Minibinder variants against a possible gamma-glutamyl-gamma-aminobutyrate hydrolase

The target was a possible gamma-glutamyl-gamma-aminobutyrate hydrolase, represented by this sequence: MKKIAITAGISNNTLQVDRNIIDIVAKNGYLPLVLAPVSLKAMPEPKADFDALILTDGDDITPIFYNEEPLPELGVTDPHRDQYELNLIKASHEANVPILGIGRGMQMLNVAFGGSLFQDIYGQNSGAGIQHVQKTPLSQASHHVNVTAESILNKATGAHPYVNSSHHQAIKKVADNFNIVATAPDGIIEAIESSDQSMRGIQWRVDKLNDNNQDKIFEQFFNSIQ

The starting minibinder was: MSSKPPKNFKEFYEQYEDVLEEIADAIKAGDKEKVVEKMKAKGFSEESIKSIISAFESGYLKGFSKEDIVYLLLFKLYMLYIAREAKK

Predicted starting complex, target first:
Amino acid sequence: MKKIAITAGISNNTLQVDRNIIDIVAKNGYLPLVLAPVSLKAMPEPKADFDALILTDGDDITPIFYNEEPLPELGVTDPHRDQYELNLIKASHEANVPILGIGRGMQMLNVAFGGSLFQDIYGQNSGAGIQHVQKTPLSQASHHVNVTAESILNKATGAHPYVNSSHHQAIKKVADNFNIVATAPDGIIEAIESSDQSMRGIQWRVDKLNDNNQDKIFEQFFNSIQ
Amino acid sequence: MSSKPPKNFKEFYEQYEDVLEEIADAIKAGDKEKVVEKMKAKGFSEESIKSIISAFESGYLKGFSKEDIVYLLLFKLYMLYIAREAKK
């Protein structure tokens, strides 16, 4: 049975991960392996201990990892989780383990390869002009994205899918080894794919939106596992 | 002293861990001159040195454990390493 590593956060000394990701992994015939962000000496060995990696959503990313000072609008950060995941991403990529990043997970992929973030899209000159922190439940789509024709993502969603949204940070500079494959109508980056197609990031909560496009996105990821 | 360049992230981490711990100790001790000296000697970029010194002087790193500082340094040095390898 192939194993999929799933990242988690710590809040009030409690390991936290969204159950939806665990359920999706299990129902598709994979062993969900939830990783606590602990010492790198205790980090599992990619490929030997797991076959794919899912980076889950969570709190803001600590700006020191993209060479910035914290701005006033920066939310809660956990630098211990940040550095654990950055090193896990690097080790997994070197071991040819495919990676899917959701929400914060997309942003972590970008930072891990030298990209940067808007710490808050509304307090910075990001171009944000629509609602990215939706007030309605995440089971409902909010705004559309424009998906590039040549992307893996387009095969799952088509060119103009409607998606949910719950983020105030966003990619500012995309890392050189990623292509932007989806943007919101205001230009906010919504998805990235690595040039070698081994790493994919999606800003919206694929795991909380209930339609066939999201199922196809997960199917594409599972089909990439060796 | 290592004479063989690391081929992957695991070898990189193993090769540099002890040196990064020395720099982290200097950071925790408040020894700015030693931090700059050791970071330069190991080929950290001027941008990374400036970033770490700024974070140190502002007190931002005060809440970081030694282990957290080691991993921050590891990440910054590895990013420089892969950028240099991409130019070859």

All structures and binding effects described here were computed, and experiments might show something different.

The first variant carried Ala55→Asn in helix 3 of the binder, where the alanine only grazed the target's Ile64. Predicted binding was essentially unchanged, and the starting design remained the parent. The asparagine lay against Ile64 more fully, but that added contact apparently counted for little.

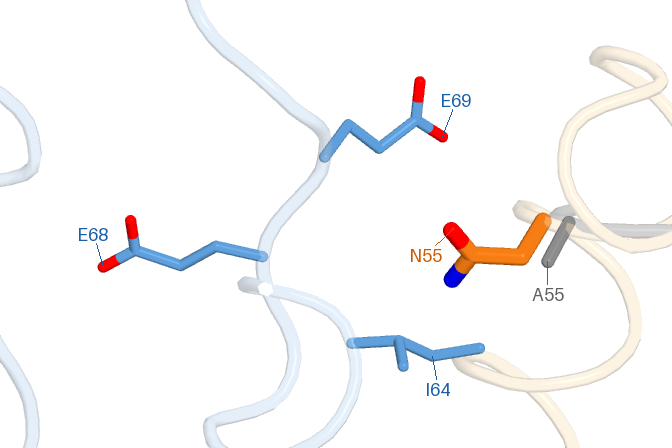
Ala55→Asn beside target Ile64, Glu68 and Glu69, with the old side chain in gray, the new one in orange and the target's residues in blue. These views use one predicted model apiece and draw its polar contacts as dashes; the text follows the consensus of the predictions, so the two can differ.

Lys76→Met, in helix 4, replaced a lysine that hydrogen-bonded to the target's Asn67 and to the backbone of its Ile64. This variant was predicted to bind more weakly and was set aside. It could not be placed on the target with confidence, so its contacts were unknown. Methionine has much of lysine's length but no amino group, which suggests that the hydrogen-bonding tip was the useful part.

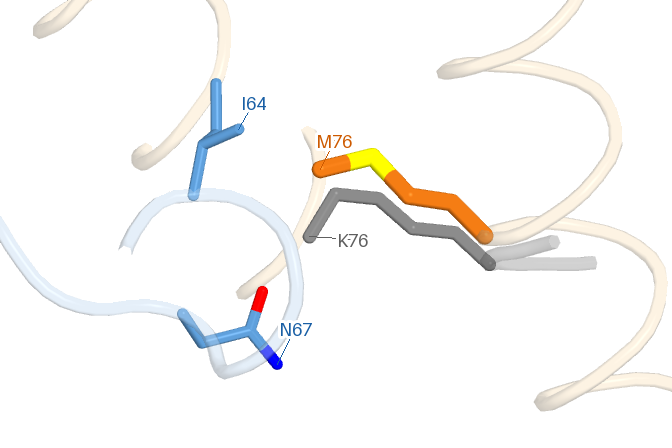
Lys76→Met with target Ile64 and Asn67.

One turn earlier in the same helix, Leu72→Tyr changed a residue that rested on the target's Ile64 and Phe65. The calculation favored the mutation, and the variant became the parent. Tyrosine kept both partners, and its broad ring may have covered this hydrophobic patch better. Elsewhere, binder Leu61 reached Ile64, and the backbones of binder Phe9 and Tyr71 gained hydrogen bonds to target Glu94 and Asn87, respectively. The bonds from binder Ser54 to target Glu69 and from binder Lys76 to the Ile64 backbone were lost.

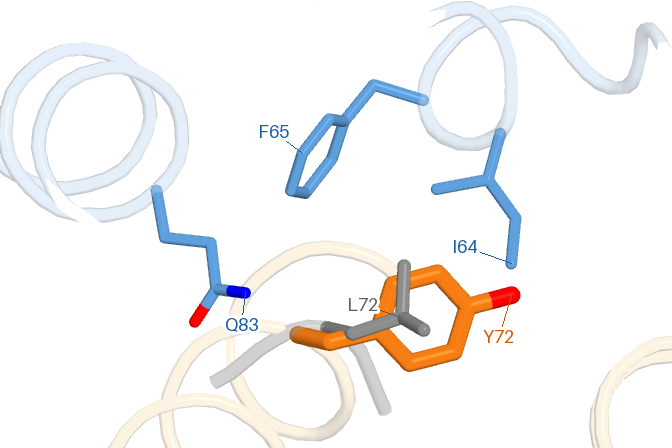
Leu72→Tyr with target Ile64, Phe65 and Gln83.

Leu74→Ile exchanged a helix 4 leucine, which lay against the target's Asn87, for its isomer. The mutation was predicted to impair binding severely, and leucine was retained. No reliable model of the complex emerged. Isoleucine branches at the beta carbon, close to the backbone, and suits a helix less well than leucine, so it may have disturbed either helix 4 or the packing around it.

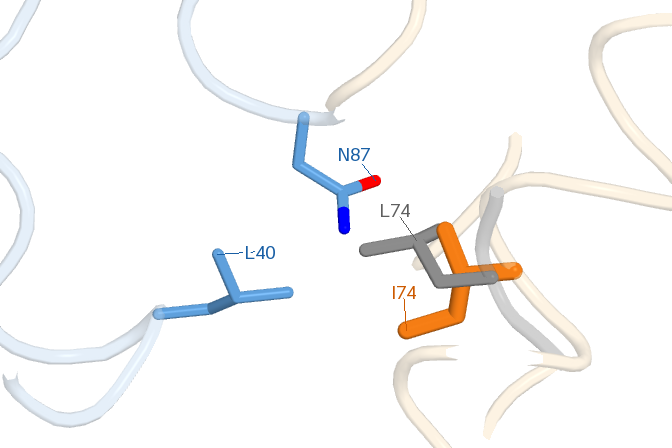
Leu74→Ile near target Leu40 and Asn87.

In the loop before helix 4, Leu61→Tyr enlarged a side chain that touched the target's Ile64. The result was a poorer predicted binder, and the parent stood. The tyrosine contacted target Ile64 and Pro70 and hydrogen-bonded to the backbones of Ile64 and Glu68. However, binder Tyr60 lost contact with target Thr62, as did binder Phe75 with target Phe65. Accommodating the ring may have cost more than its own contacts repaid.

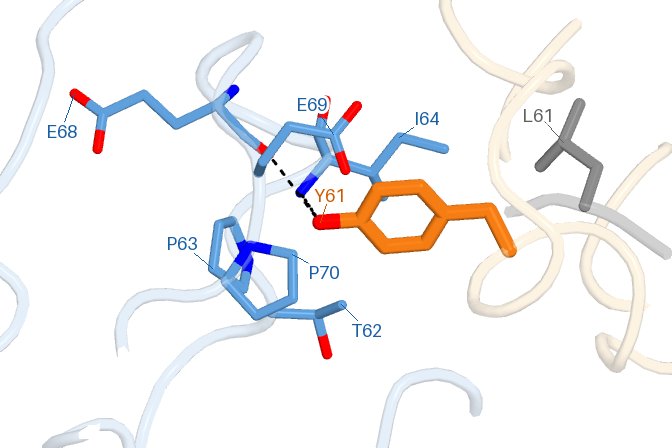
Leu61→Tyr among target Thr62, Pro63, Ile64, Glu68, Glu69 and Pro70.

Asp68→His altered a residue early in helix 4 that sat against the target's His80 and hydrogen-bonded to it. The calculation disfavored this variant, so aspartate stayed. Histidine preserved both interactions and also touched target Gln83, to which its backbone made a hydrogen bond. Meanwhile target Phe65 gained contacts with binder Lys76 and lost the one with binder Phe75. These changes did not readily explain the result, though a small carboxylate may simply be a better partner for His80.

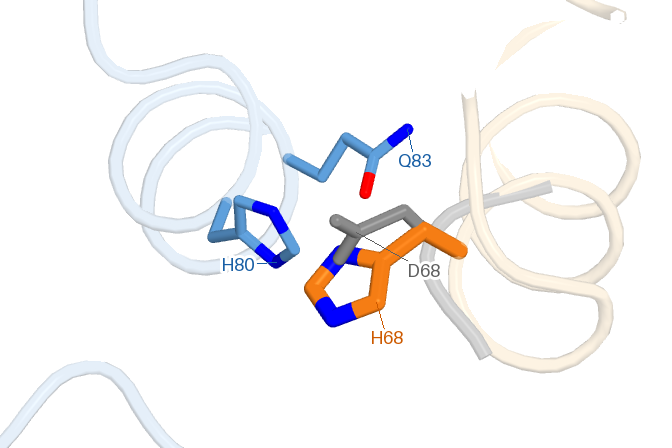
Asp68→His with target His80 and Gln83.

Further along helix 4, Met79→Ile replaced a methionine that, in this parent, only brushed the target's Ala112 and Gly114. The variant was predicted to bind far more weakly and was dropped. Its position on the target was uncertain, and the loss of such light contacts would hardly account for so large an effect. As at position 74, a beta-branched side chain may have fitted the helix badly.

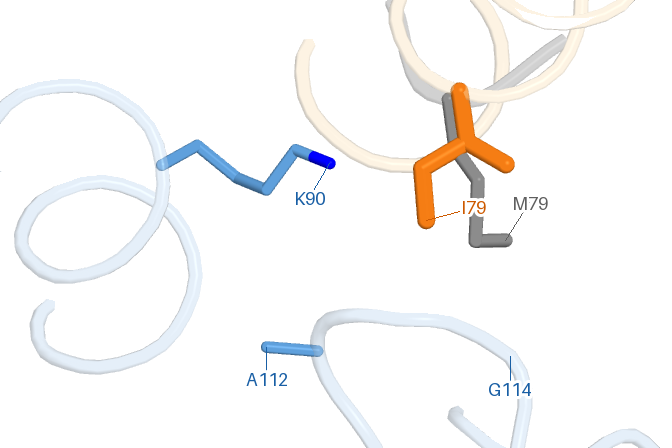
Met79→Ile near target Lys90, Ala112 and Gly114.

Phe75→Val removed a ring in the middle of helix 4 that nestled among the target's Phe65, Leu86 and Ala112. This was strongly disfavored by the calculation, and phenylalanine was kept. The variant gave no trustworthy bound arrangement. Valine was probably too short to span those three hydrophobic residues, and it too brought a beta branch into the helix.

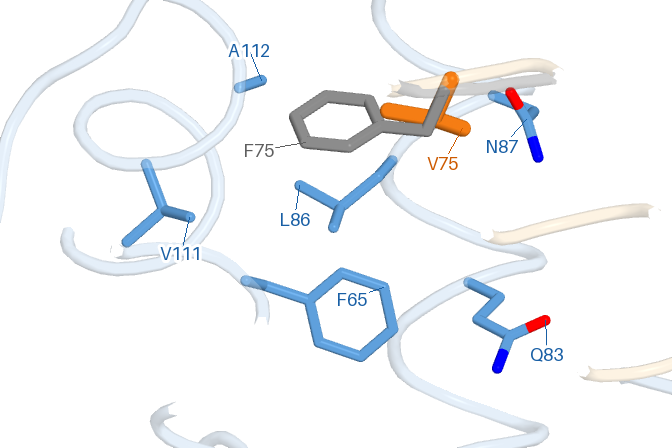
Phe75→Val, with the variant laid onto the parent's pose, among target Phe65, Gln83, Leu86, Asn87, Val111 and Ala112.

Toward the end of helix 4, Ile82→Gln changed a residue that made only glancing contact with the target's Lys90. The mutation was predicted to improve binding and was carried forward alongside Tyr72. Glutamine hydrogen-bonded to both Lys90 and Glu94 of the target. An amide can accept a bond from lysine while donating one to glutamate, which probably suited this charged pair better than a hydrocarbon did. In the binder's loop, Phe64 picked up target Ile64, while Tyr60 let go of target Thr62.

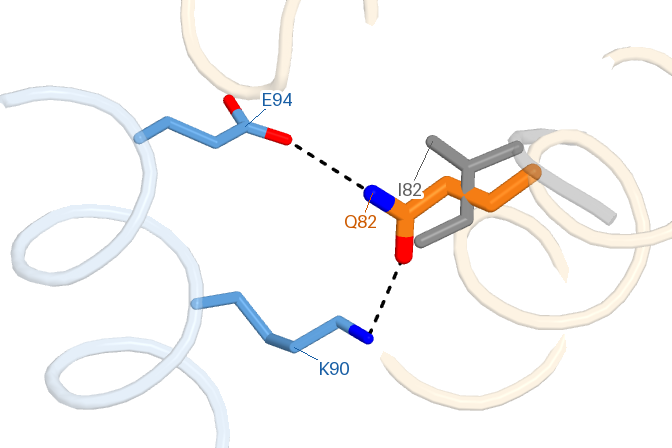
Ile82→Gln with target Lys90 and Glu94.

Phe9→Ile lay in helix 1, where the phenylalanine leaned on the target's Asn87 and Ala91 and its backbone hydrogen-bonded to target Glu94. Predicted to bind more tightly, this variant became the new parent. Isoleucine kept those interactions and added contact with target Lys90. Binder Asn8 also came against Glu94, and binder Tyr60 regained target Thr62. The more compact side chain may have let the start of helix 1 settle more snugly on the target's helix.

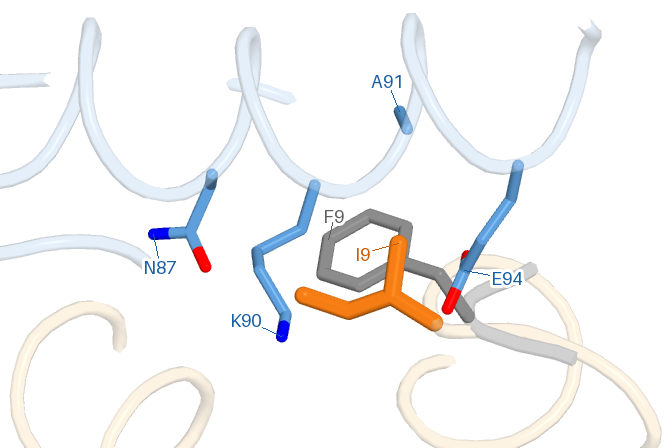
Phe9→Ile with target Asn87, Lys90, Ala91 and Glu94.

Tyr71→Ile replaced a helix 4 tyrosine that contacted the target's Ser39, Leu40 and Gln83. It also hydrogen-bonded to Ser39 and the Leu40 backbone, and through its own backbone to target Asn87. The variant was a much poorer predicted binder and was not kept. With no dependable structure for the complex, the cause could have been either the loss of the tyrosine's interactions or the shape of the isoleucine.

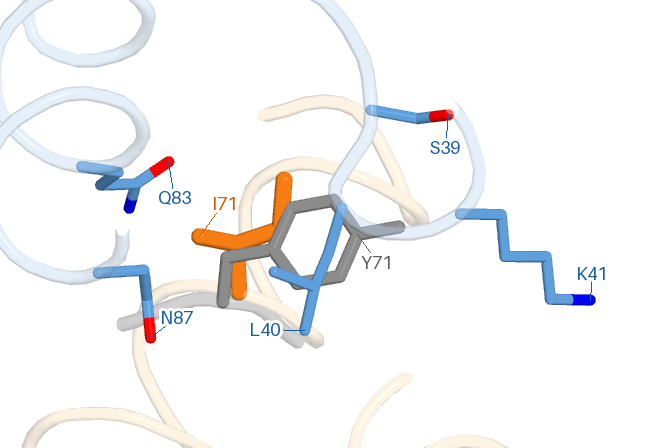
Tyr71→Ile among target Ser39, Leu40, Lys41, Gln83 and Asn87.

Tyr71→Gly, made on the same parent, removed altogether the side chain that had reached target Ser39, Leu40 and Gln83. The calculation favored it, and glycine joined the mutations carried forward. Position 71 retained only its backbone hydrogen bond to target Asn87, while binder Lys76 now lay against target Phe65 and bonded to its backbone. The tyrosine's side-chain contacts were therefore dispensable, and isoleucine had more likely suffered from its bulk next to the backbone. Glycine usually destabilizes a helix, but here it may have eased a close approach to the target.

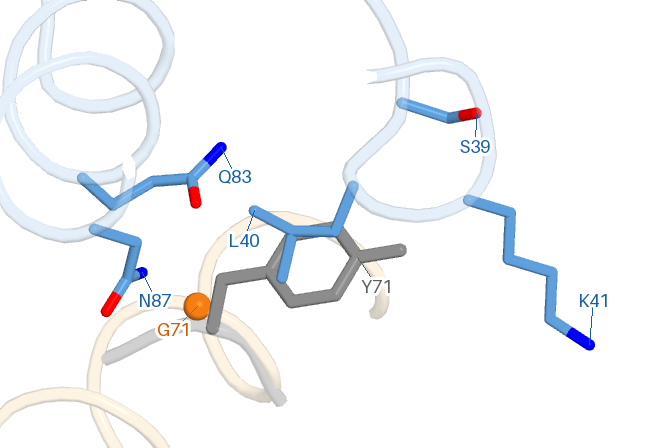
Tyr71→Gly among target Ser39, Leu40, Lys41, Gln83 and Asn87.

Tyr78→Thr shortened a helix 4 residue that lay across the target's Lys90 and Glu94 and hydrogen-bonded to the glutamate. The mutation was predicted to impair binding, so the parent was unchanged. Threonine made no consistent contact with the target, and binder Asn8 lost touch with Glu94. New contacts elsewhere, including one between binder Tyr13 and target Lys41, did not compensate. This position seemed to need the reach of the tyrosine.

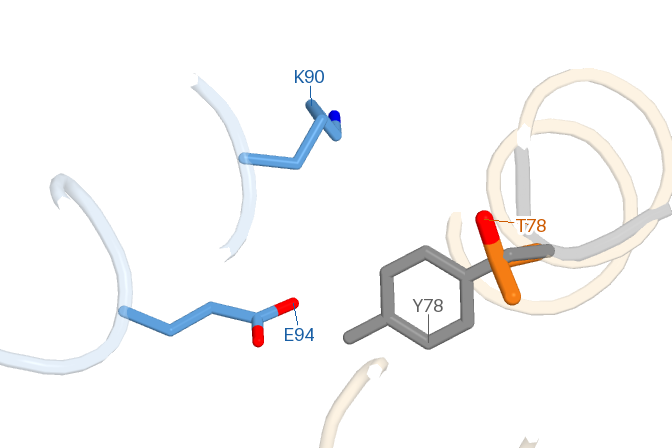
Tyr78→Thr with target Lys90 and Glu94.

In helix 1, Glu21→Asp trimmed one methylene from a glutamate that scarcely reached the target's Lys41. The calculation rated the variant about level with the parent, which was retained. Aspartate had no persistent partner on the target, consistent with a peripheral position that contributed little in either form.

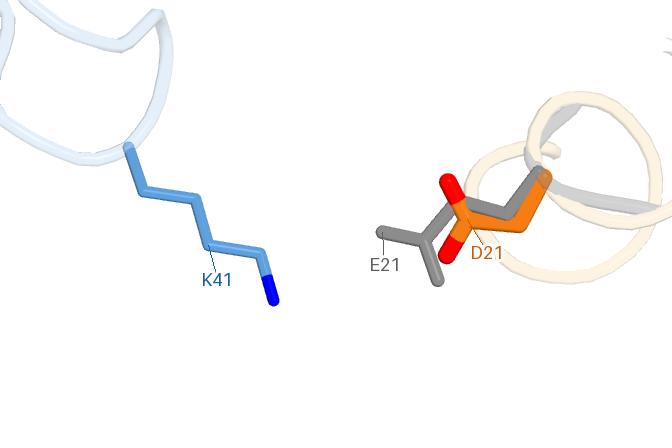
Glu21→Asp near target Lys41.

Tyr72→Met put a flexible chain in place of the ring that covered the target's Ile64 and Phe65. The variant was predicted to bind more weakly, and tyrosine stayed. Methionine touched the same pair, but binder Phe64 no longer rested on Ile64, nor binder Asp68 on target Gln83. Binder Lys76 shifted its hydrogen bond from the backbone of Phe65 to that of Ile64. Since tyrosine had now outranked both leucine and methionine with the same partners, the size and flatness of its ring were the likely advantage.

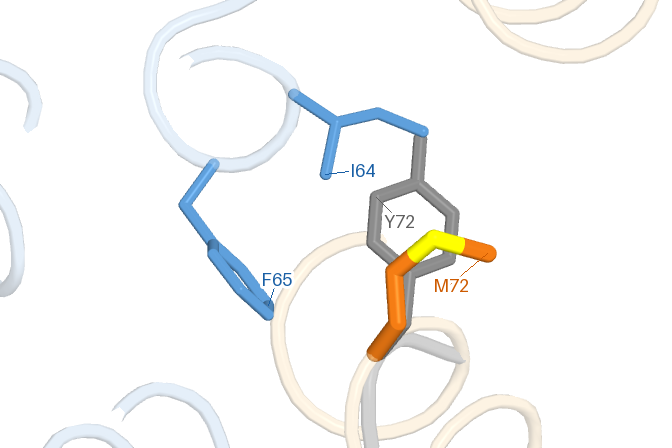
Tyr72→Met with target Ile64 and Phe65.

Phe64→Leu changed a binder loop residue that touched the target's Ile64 and Pro79. It made no appreciable difference to predicted binding and was not adopted. Leucine held on to Pro79 but not Ile64, and binder Tyr60 lost its contact with target Pro70. A smaller hydrophobic residue appeared to be adequate here.

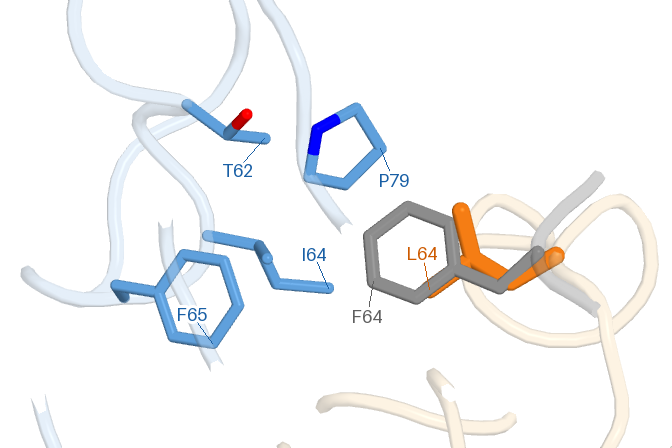
Phe64→Leu near target Thr62, Ile64, Phe65 and Pro79.

The best design of the series was Phe9→Ile/Tyr71→Gly/Leu72→Tyr/Ile82→Gln. It was a far better predicted binder than the starting design, and its interface was modelled with confidence. Its sequence was: MSSKPPKNIKEFYEQYEDVLEEIADAIKAGDKEKVVEKMKAKGFSEESIKSIISAFESGYLKGFSKEDIVGYLLFKLYMLYQAREAKK

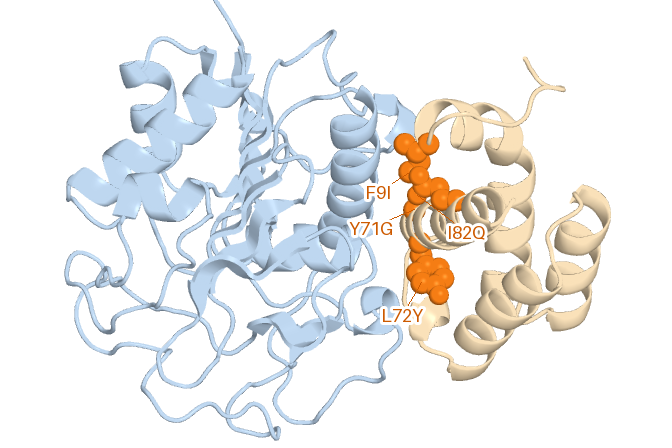
The whole final complex, with the target in pale blue, the binder in pale orange and the side chains that differ from the start as orange spheres.

Taken together, the predictions favored a binder that used helix 4 to match both the hydrophobic and the polar parts of this site. On the hydrophobic part they preferred aromatic rings, with binder Tyr72 over target Ile64 and Phe65, and binder Phe75 against target Leu86 and Ala112. On the polar parts they preferred hydrogen-bonding side chains of suitable length: binder Asp68 for target His80 and Gln83, binder Lys76 for target Asn67 and the nearby backbone, and binder Tyr78 and Gln82 for target Lys90 and Glu94. Facing target Asn87, glycine was the best residue tried at position 71, and leucine was preferred at 74.

Outside that helix, the calculation favored a compact hydrophobic residue at binder position 9, against target Asn87, Lys90, Ala91 and Glu94. In the final model, binder Lys10 and Glu17 formed salt bridges with target Glu45 and Lys41, and binder Tyr13 and Tyr60 added packing, although no variant tested these positions. The mutations tried at binder positions 21, 55 and 64 mattered little.

The predictions argued most strongly against beta-branched residues on the target-facing side of helix 4, which were disfavored at 71, 74, 75, 78 and 79, although several of those mutations also removed a ring. They also argued against choosing a side chain just because it touches more of the target. Tyrosine at 61 and histidine at 68 each made additional contacts and gave poorer predicted binders, whereas glycine at 71 gave contacts up and produced a better one.